The binder covers a stretch of β-strands and adjoining loops on a DUF3622 domain-containing protein from Gammaproteobacteria. This surface combines a hydrophobic patch of isoleucine, valine and leucine with several acidic side chains. The binder is a 91-residue minibinder. All structures and binding outcomes here are computed predictions, and none is a laboratory measurement.

Target sequence, possibly one domain of the protein: MASSTKYSVILEEDENIWTSNVVRRASRKELIVSKTETGFKTEEEAQAWGDEALKEFVEQQGTRNKRHNEKR

Starting binder sequence: SAFRGRAVEATPEDAAALARFPYASQRSPEDPDFRRLKRRVGAGVSDEEFLRRLRSNFKRMLRLRTRYLRNGGRASEEVRREAREILRELQ

This is the structural model for those sequences.
Amino acid sequence: MASSTKYSVILEEDENIWTSNVVRRASRKELIVSKTETGFKTEEEAQAWGDEALKEFVEQQGTRNKRHNEKR
Amino acid sequence: SAFRGRAVEATPEDAAALARFPYASQRSPEDPDFRRLKRRVGAGVSDEEFLRRLRSNFKRMLRLRTRYLRNGGRASEEVRREAREILRELQ
């Protein structure tokens, strides 16, 4: 599925420990961290975690009928 | 001075507030963290302008948060040093 432009992965590194952040663009000027995990030994591990976690958010947004036929 | 005054010291509470801000898409002037930070370094600007300054520093706050988490959620001297730099940017 086409990746949402609203979600992205931002990595940060500090003293060889990587942190992965799934970030959502809430508006033109506003970013929100939706999920964070730290403690990765490598950039590759952090990126992989972020990519997988991002899929989870896209899937949640893409549940085909967010209960629309369930009336509230 | 009104310009930049003295170097602002960062308390553990300041660092915690800054580290929480990336989750703050719905932060408003009523949020205790927003109010704390504005009292510290935003007295001369509107709430809207101060919020824009916070948003403009999102990446630095992510970096602070990274260090904060690596330090077990404690405001070590290292964490407070970075928080001080962010507070300076917010002035």
């Amino acid at each position: 599925m086409a990746s949402s432009t609203k979600y992205s992965v931002i990595l940060e590194e500090d003293e060889n420990i990587w942190t992965s952040n799934v970030v959502r663009r809430a508006s033109r000027k506003e970013l929100i961290v939706s999920k964070t995990e730290t403690g990765f030994k490598t950039e590759e591990e952090a990126q992989a975690w972020g990519d997988e976690a991002l899929k989870e958010f896209v899937e949640q947004q893409g549940t085909r009928n967010k209960r629309h036929n369930e009336k509230r | 001075s009104a310009f930049r005054g003295r170097a602002v010291e960062a308390t553990p509470e300041d660092a915690a507030a800054l580290a929480r801000f990336p989750y703050a898409s719905q932060r408003s002037p009523e949020d205790p963290d927003f109010r704390r930070l504005k009292r510290r370094v935003g007295a001369g600007v509107s709430d809207e302008e101060f919020l824009r300054r916070l948003r403009s520093n999102f990446k630095r706050m992510l970096r602070l948060r990274t260090r904060y988490l690596r330090n077990g959620g404690r405001a070590s001297e290292e964490v407070r040093r970075e928080a001080r730099e962010i507070l300076r940017e917010l002035q």

At the start, the binder's third helix makes most of the contacts, running from the target's E30 across V23, L31, V33 and I10 to the acidic E12, D14 and E15. A binder loop containing P22 and Y23 lies against target V33. Every swap is in the binder, and each trial builds on the best design so far.

Trial 1 is N71K+E78R. N71, in helix 3, has no steady target contact, and E78, in helix 4, sits near the like charges of target D14 and E15. Relative to the start, the variant is predicted to improve binding, and both swaps are carried forward. K71 forms a salt bridge with target E15, while R78 finds no lasting partner. Binder S25 and R70 stop packing against target I32 and E15, respectively. Added attraction and relieved repulsion may both contribute.

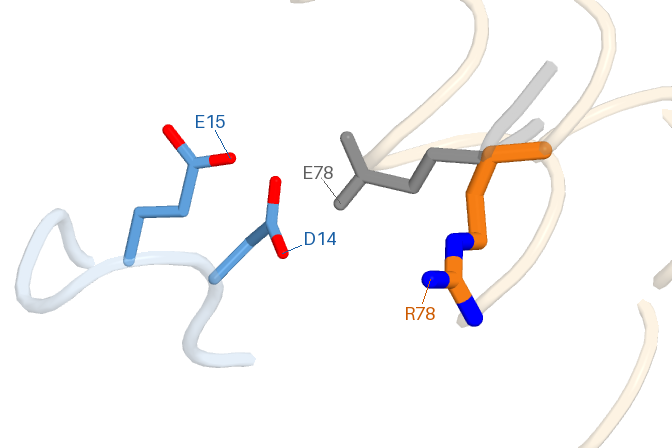
E78R is shown near target D14 and E15, with the old side chain gray, the new one orange and target residues blue. Only one of the repeated predictions is pictured each time, with dashes for its possible hydrogen bonds; the text counts only contacts that most of the models share.

Trial 2, K59Y+L62N, changes two helix 3 residues. K59 forms a salt bridge with target E12, and L62 rests against target I10, E12 and N21. The predicted effect on binding is strongly negative, and the pair is dropped. The variant cannot be placed reliably on the target, so any explanation rests on the earlier contacts. It probably suffers from losing a charge pair and putting a polar amide beside hydrophobic surface.

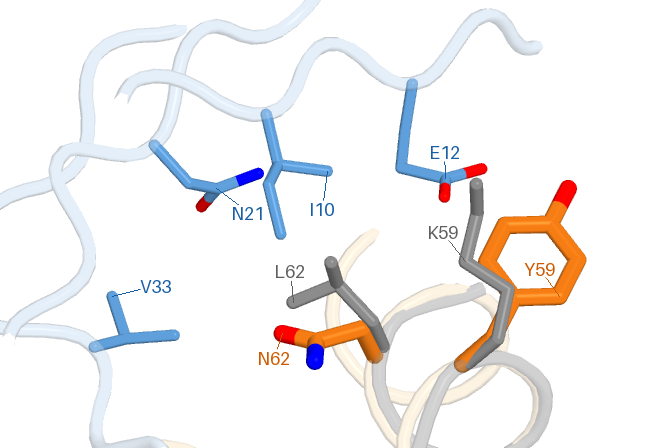
K59Y+L62N is overlaid on the earlier pose beside target I10, E12, N21 and V33.

Trial 3 is R27N+L62F. Loop residue R27 forms a salt bridge with target E30, and L62 touches target I10, E12 and N21. Against the best design so far, modelled binding is much weaker, with no dependable binding geometry. Asparagine cannot keep the charge pair, and phenylalanine, although hydrophobic, may be too bulky for the leucine site.

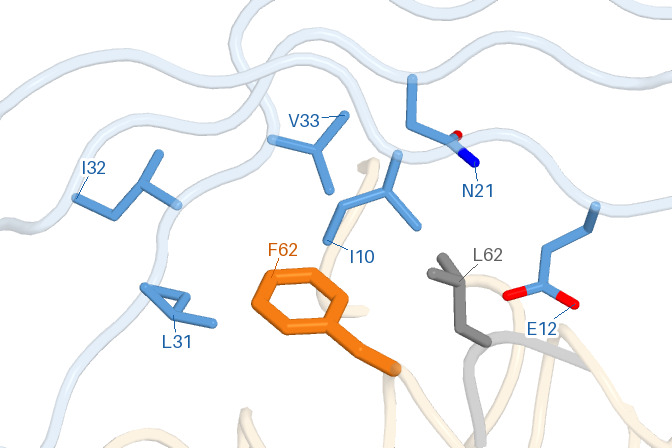
L62F is shown with target I10, E12, N21 and V33.

Trial 4, L62Y+R65D, replaces the same leucine along with R65, which only grazes target T36. After these swaps, predicted affinity is far lower, and the binder's position is uncertain. Tyrosine may crowd the site, while aspartate adds negative charge to a helix facing an acidic surface.

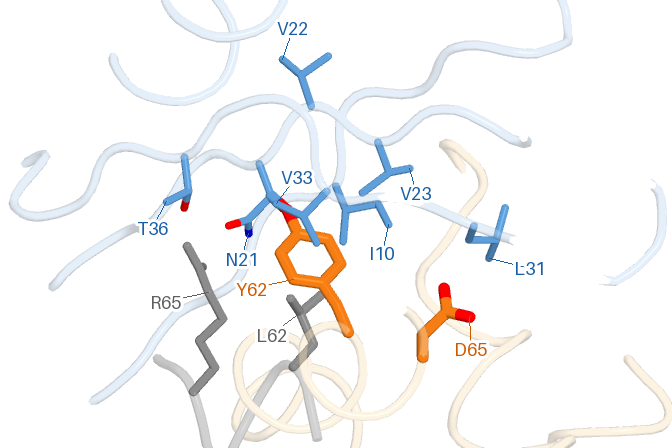
L62Y+R65D is shown with target I10, N21, V23, V33 and T36.

Trial 5 is Y23M+F58D+K59E. Y23 contacts target V33, F58 covers target L31 and V33, and K59 pairs with target E12. The binder carrying these swaps is predicted to fall far short of the best design so far, and its contacts cannot be assigned. Burying aspartate against nonpolar side chains is generally costly, and the new glutamate could repel target E12.

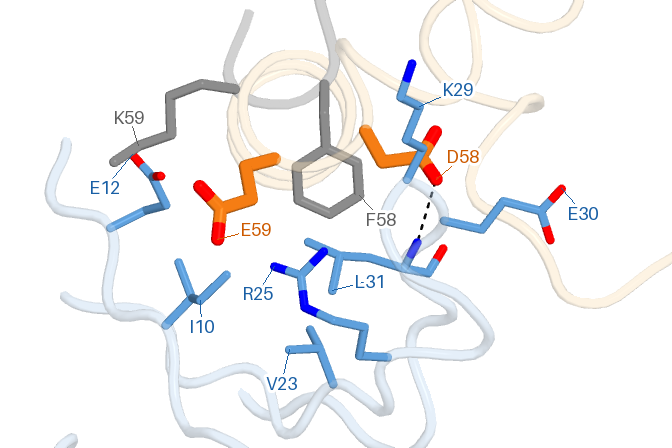
F58D+K59E is shown with target I10, E12, V23 and L31.

Trial 6, R27P+L62F, again replaces the arginine paired with target E30 and the leucine beside target I10. It produces much looser computed binding, without a well-defined complex. Proline removes the charge and restricts the loop backbone. L62F is shared with trial 3, which casts suspicion on the ring, but both variants also lose R27.

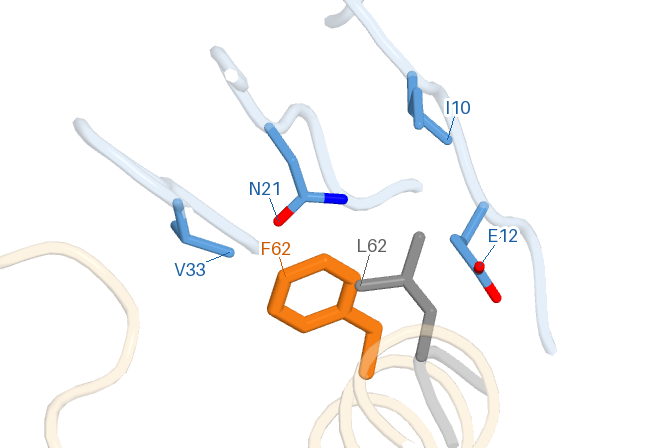
L62F is shown against target I10, E12, N21 and V33.

Trial 7 is A24F+R55L. Loop residue A24 has no regular target contact, whereas R55, in helix 3, lies against target E30 and forms a salt bridge with it. The variant is predicted to reduce binding sharply, and no reliable placement emerges. Losing the salt bridge is a plausible cause, though a large ring at position 24 could also disturb the loop.

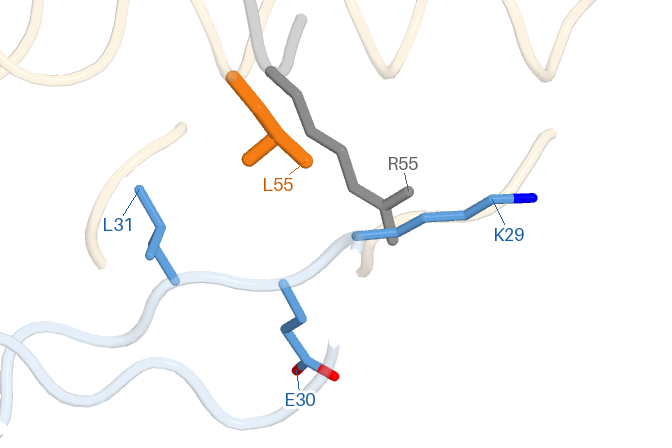
R55L is shown with target K29, E30 and L31.

Trial 8, F58Y+K59D, alters the phenylalanine over target L31 and V33 and the lysine paired with target E12. The modelled effect on binding is strongly negative, leaving the interface unresolved. Tyrosine brings a hydroxyl toward side chains that cannot hydrogen-bond with it, and aspartate likely turns an attraction into a repulsion.

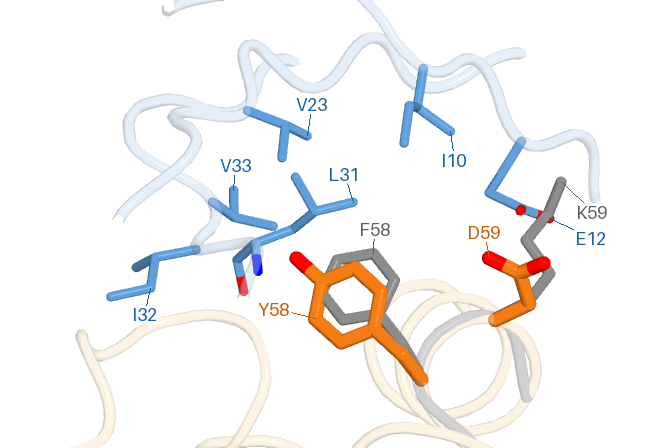
F58Y+K59D is overlaid on the earlier pose near target E12, V23, L31 and V33.

Trial 9 is F58P+K59R+R80L. It changes those same two interface residues plus R80, a helix 4 residue with no steady target contact. Compared with the best design so far, predicted binding is much weaker, and the docking is uncertain. Arginine preserves the charge at 59, so proline is the likeliest cause, since it removes the aromatic ring and tends to break helices.

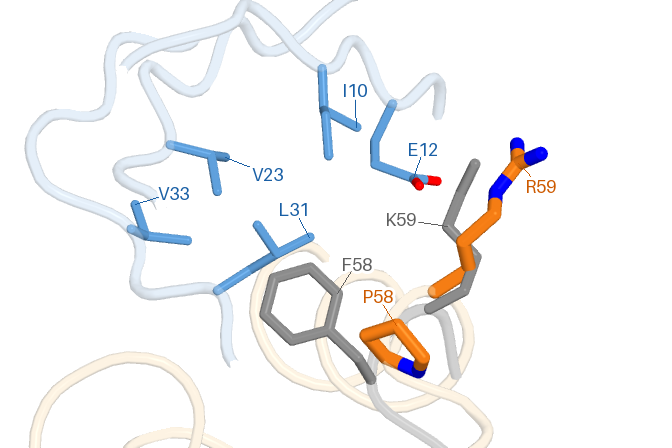
F58P+K59R is overlaid on the earlier pose beside target I10, E12, L31 and V33.

Trial 10 is P22F+F58Y. The backbone of P22 hydrogen-bonds to that of target V33, while F58 contacts target L31 and V33. After the swaps, expected affinity is far lower, with no trustworthy bound structure. A second setback involving F58Y suggests that the hydroxyl is unwelcome, although replacing proline may also loosen the loop.

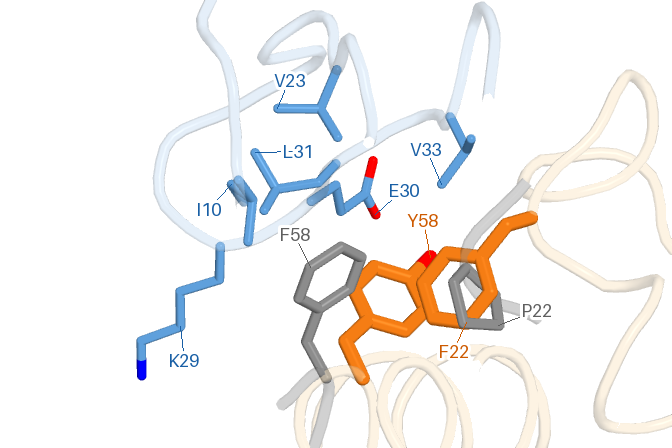
P22F+F58Y is shown with target V23, E30, L31 and V33.

Trial 11, Y23A+F58E, removes two aromatic rings that touch target V33, with F58 also reaching target L31. This binder is predicted to underperform the best design so far by a wide margin, and it has no clear placement. As in trial 5, a carboxylate on the hydrophobic patch is a likely liability. The smaller residue at 23 cannot be judged separately.

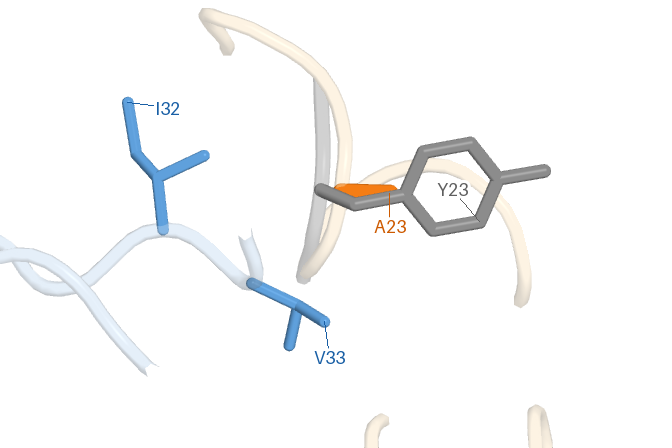
Y23A is overlaid on the earlier pose next to target I32 and V33.

Trial 12 is R27S+R63A+R70E. All three arginines form salt bridges: R27 with target E30, R63 with target E12, and R70 with target D14 and E15. R70 also leans on target I17. The combination produces far looser predicted binding and no reliable contacts. It probably erodes charge complementarity along the whole site, while setting a glutamate beside two target acids.

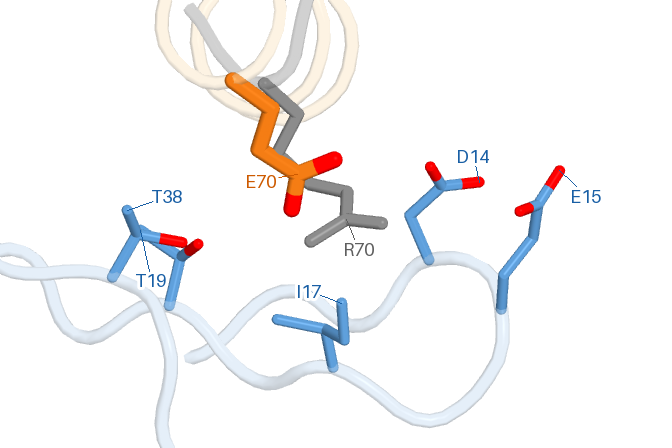
R70E is shown with target D14, E15 and I17.

Trial 13, Y23F+R27K+R55W, changes the tyrosine on target V33 and both arginines paired with target E30. The variant is computed to reduce binding greatly, and its orientation on the target is unclear. The first two swaps are chemically conservative, which points toward the bulky, uncharged tryptophan and agrees with the loss of R55 in trial 7.

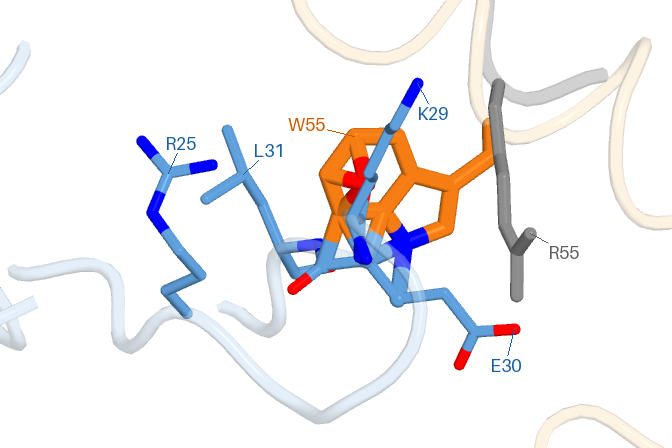
R55W is shown with target R25, K29, E30 and L31.

Trial 14 is P22L+R67N. P22 makes the backbone hydrogen bond to target V33, and R67, in helix 3, forms a salt bridge with target D14. The predicted effect is strongly negative, with no settled binding mode. Leucine could in principle keep a backbone bond, so the cost may lie in altered loop shape, the missing charge or both. No swap from trials 2 through 14 is retained.

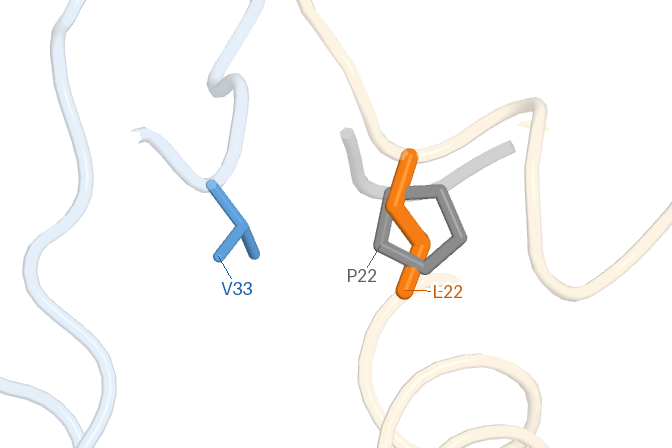
P22L is overlaid on the earlier pose beside target V33.

Trial 15, R27K+R70H, replaces the arginine paired with target E30 and the one contacting target D14, E15 and I17. Against the best design so far, modelled binding is about equivalent, and the swaps are not adopted. K27 only brushes target E30 and I32, while H70 hydrogen-bonds to target D14 and rests on E15 and I17. These new contacts may offset the lost salt bridges, and neither arginine appears indispensable.

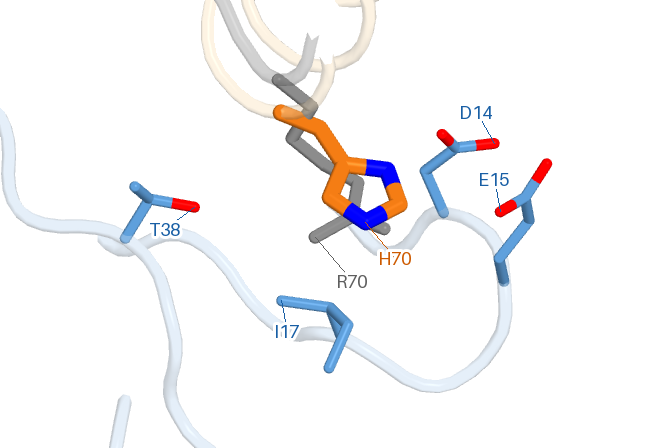
R70H is shown with target D14, E15, I17 and T38.

Trial 16 is Y23G+F58M+R78E. Y23 touches target V33, F58 covers target L31 and V33, and R78, which reverts to its starting glutamate, has no steady contact. After these swaps, predicted affinity is higher, and all three are carried forward.

The binder shifts on the target. M58 keeps the packing against target L31 and V33, and G23 lightly touches target T36. Binder R55 gains a backbone-to-backbone hydrogen bond with target L31 and packing against I32, while binder R52 reaches target E30. Binder P22 loses its bond to target V33, and binder R27 leaves target E30. Flexible, nonpolar methionine and a less bulky loop may permit the new fit. The result also suggests that K71 mattered more than R78 in trial 1.

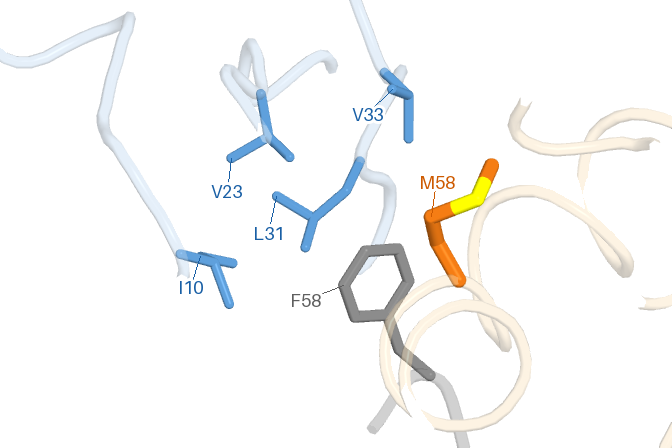
F58M is shown with target I10, V23, L31 and V33.

Trial 17 is R27W+S56D. In the shifted complex, R27 lies against target V33 and hydrogen-bonds to its backbone, while S56, in helix 3, makes marginal contact with target K29 and E30. This binder is predicted to underperform the best design so far severely, and both swaps are dropped. Its bound geometry is uncertain. Tryptophan may not reproduce the arginine's hydrogen bond, and aspartate may repel target E30.

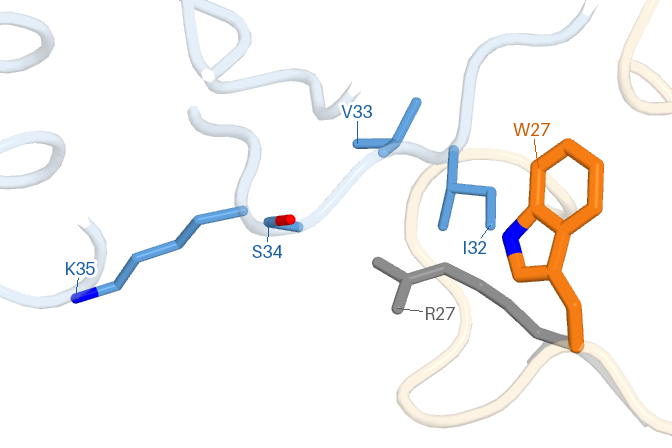
R27W is overlaid on the earlier pose near target I32, V33, S34 and K35.

Trial 18, T66H+L69Q, changes two helix 3 residues. T66 contacts target E12, E13 and T19, with a hydrogen bond to T19, and L69 rests on target T38. The pair produces tighter predicted binding and is kept. H66 retains the threonine's contacts, extends to target D14, I17 and W18, and hydrogen-bonds to the backbone of D14 and I17. Q69 has no steady partner, and binder R67 loses its salt bridge with target D14. The gain probably comes from the larger, polar histidine ring, although no variant isolates it.

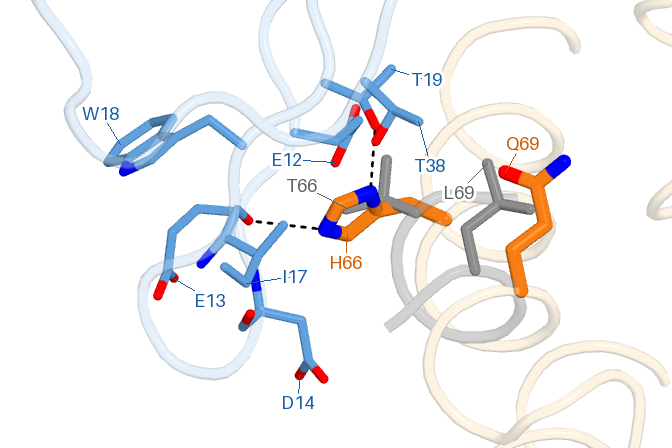
T66H+L69Q is shown with target E12, D14, I17, W18, T19 and T38.

The best design overall is that of trial 18, which differs from the start by Y23G+F58M+T66H+L69Q+N71K. It is predicted to bind far better than the start, and its interface is modelled with confidence.

Final binder sequence: SAFRGRAVEATPEDAAALARFPGASQRSPEDPDFRRLKRRVGAGVSDEEFLRRLRSNMKRMLRLRHRYQRKGGRASEEVRREAREILRELQ

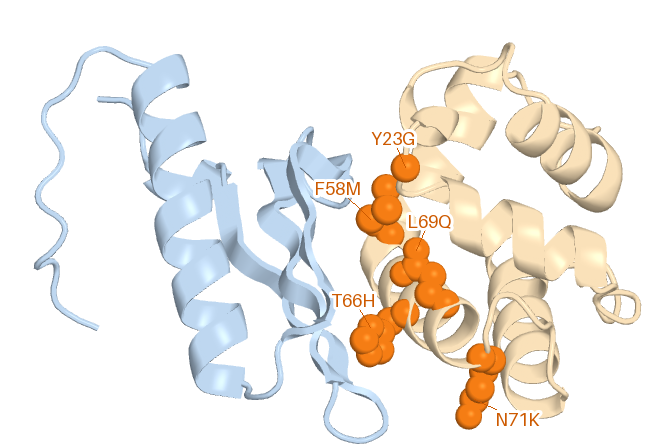
The whole final complex is shown with the target pale blue, the binder pale orange and side chains that differ from the start as orange spheres.

The predictions favor a binder whose third helix places nonpolar side chains on the target's hydrophobic patch and basic or hydrogen-bonding ones on either side. Methionine at binder position 58 covers target L31 and V33, and leucine at 62 meets target N21 and V33. At one end, binder R52 and R55 lie against target E30, with R55 also bonding to the backbone of target L31. Along the helix, binder K59 contacts target I10 and L31, and binder R63 contacts target E12. At the other end, histidine at 66 supplies packing and hydrogen bonds, and lysine at 71 pairs with target E15. Position 70, beside target I17, appears to accept arginine or histidine. In the loop, binder Q26 hydrogen-bonds to the backbone of target V33, and position 23 needs no aromatic ring.

The predictions disfavor variants that add acidic residues along helix 3, put tyrosine or proline at 58, put an aromatic ring or asparagine at 62, or replace R55 or P22. Every trial combines swaps, so these preferences for single positions remain inferences.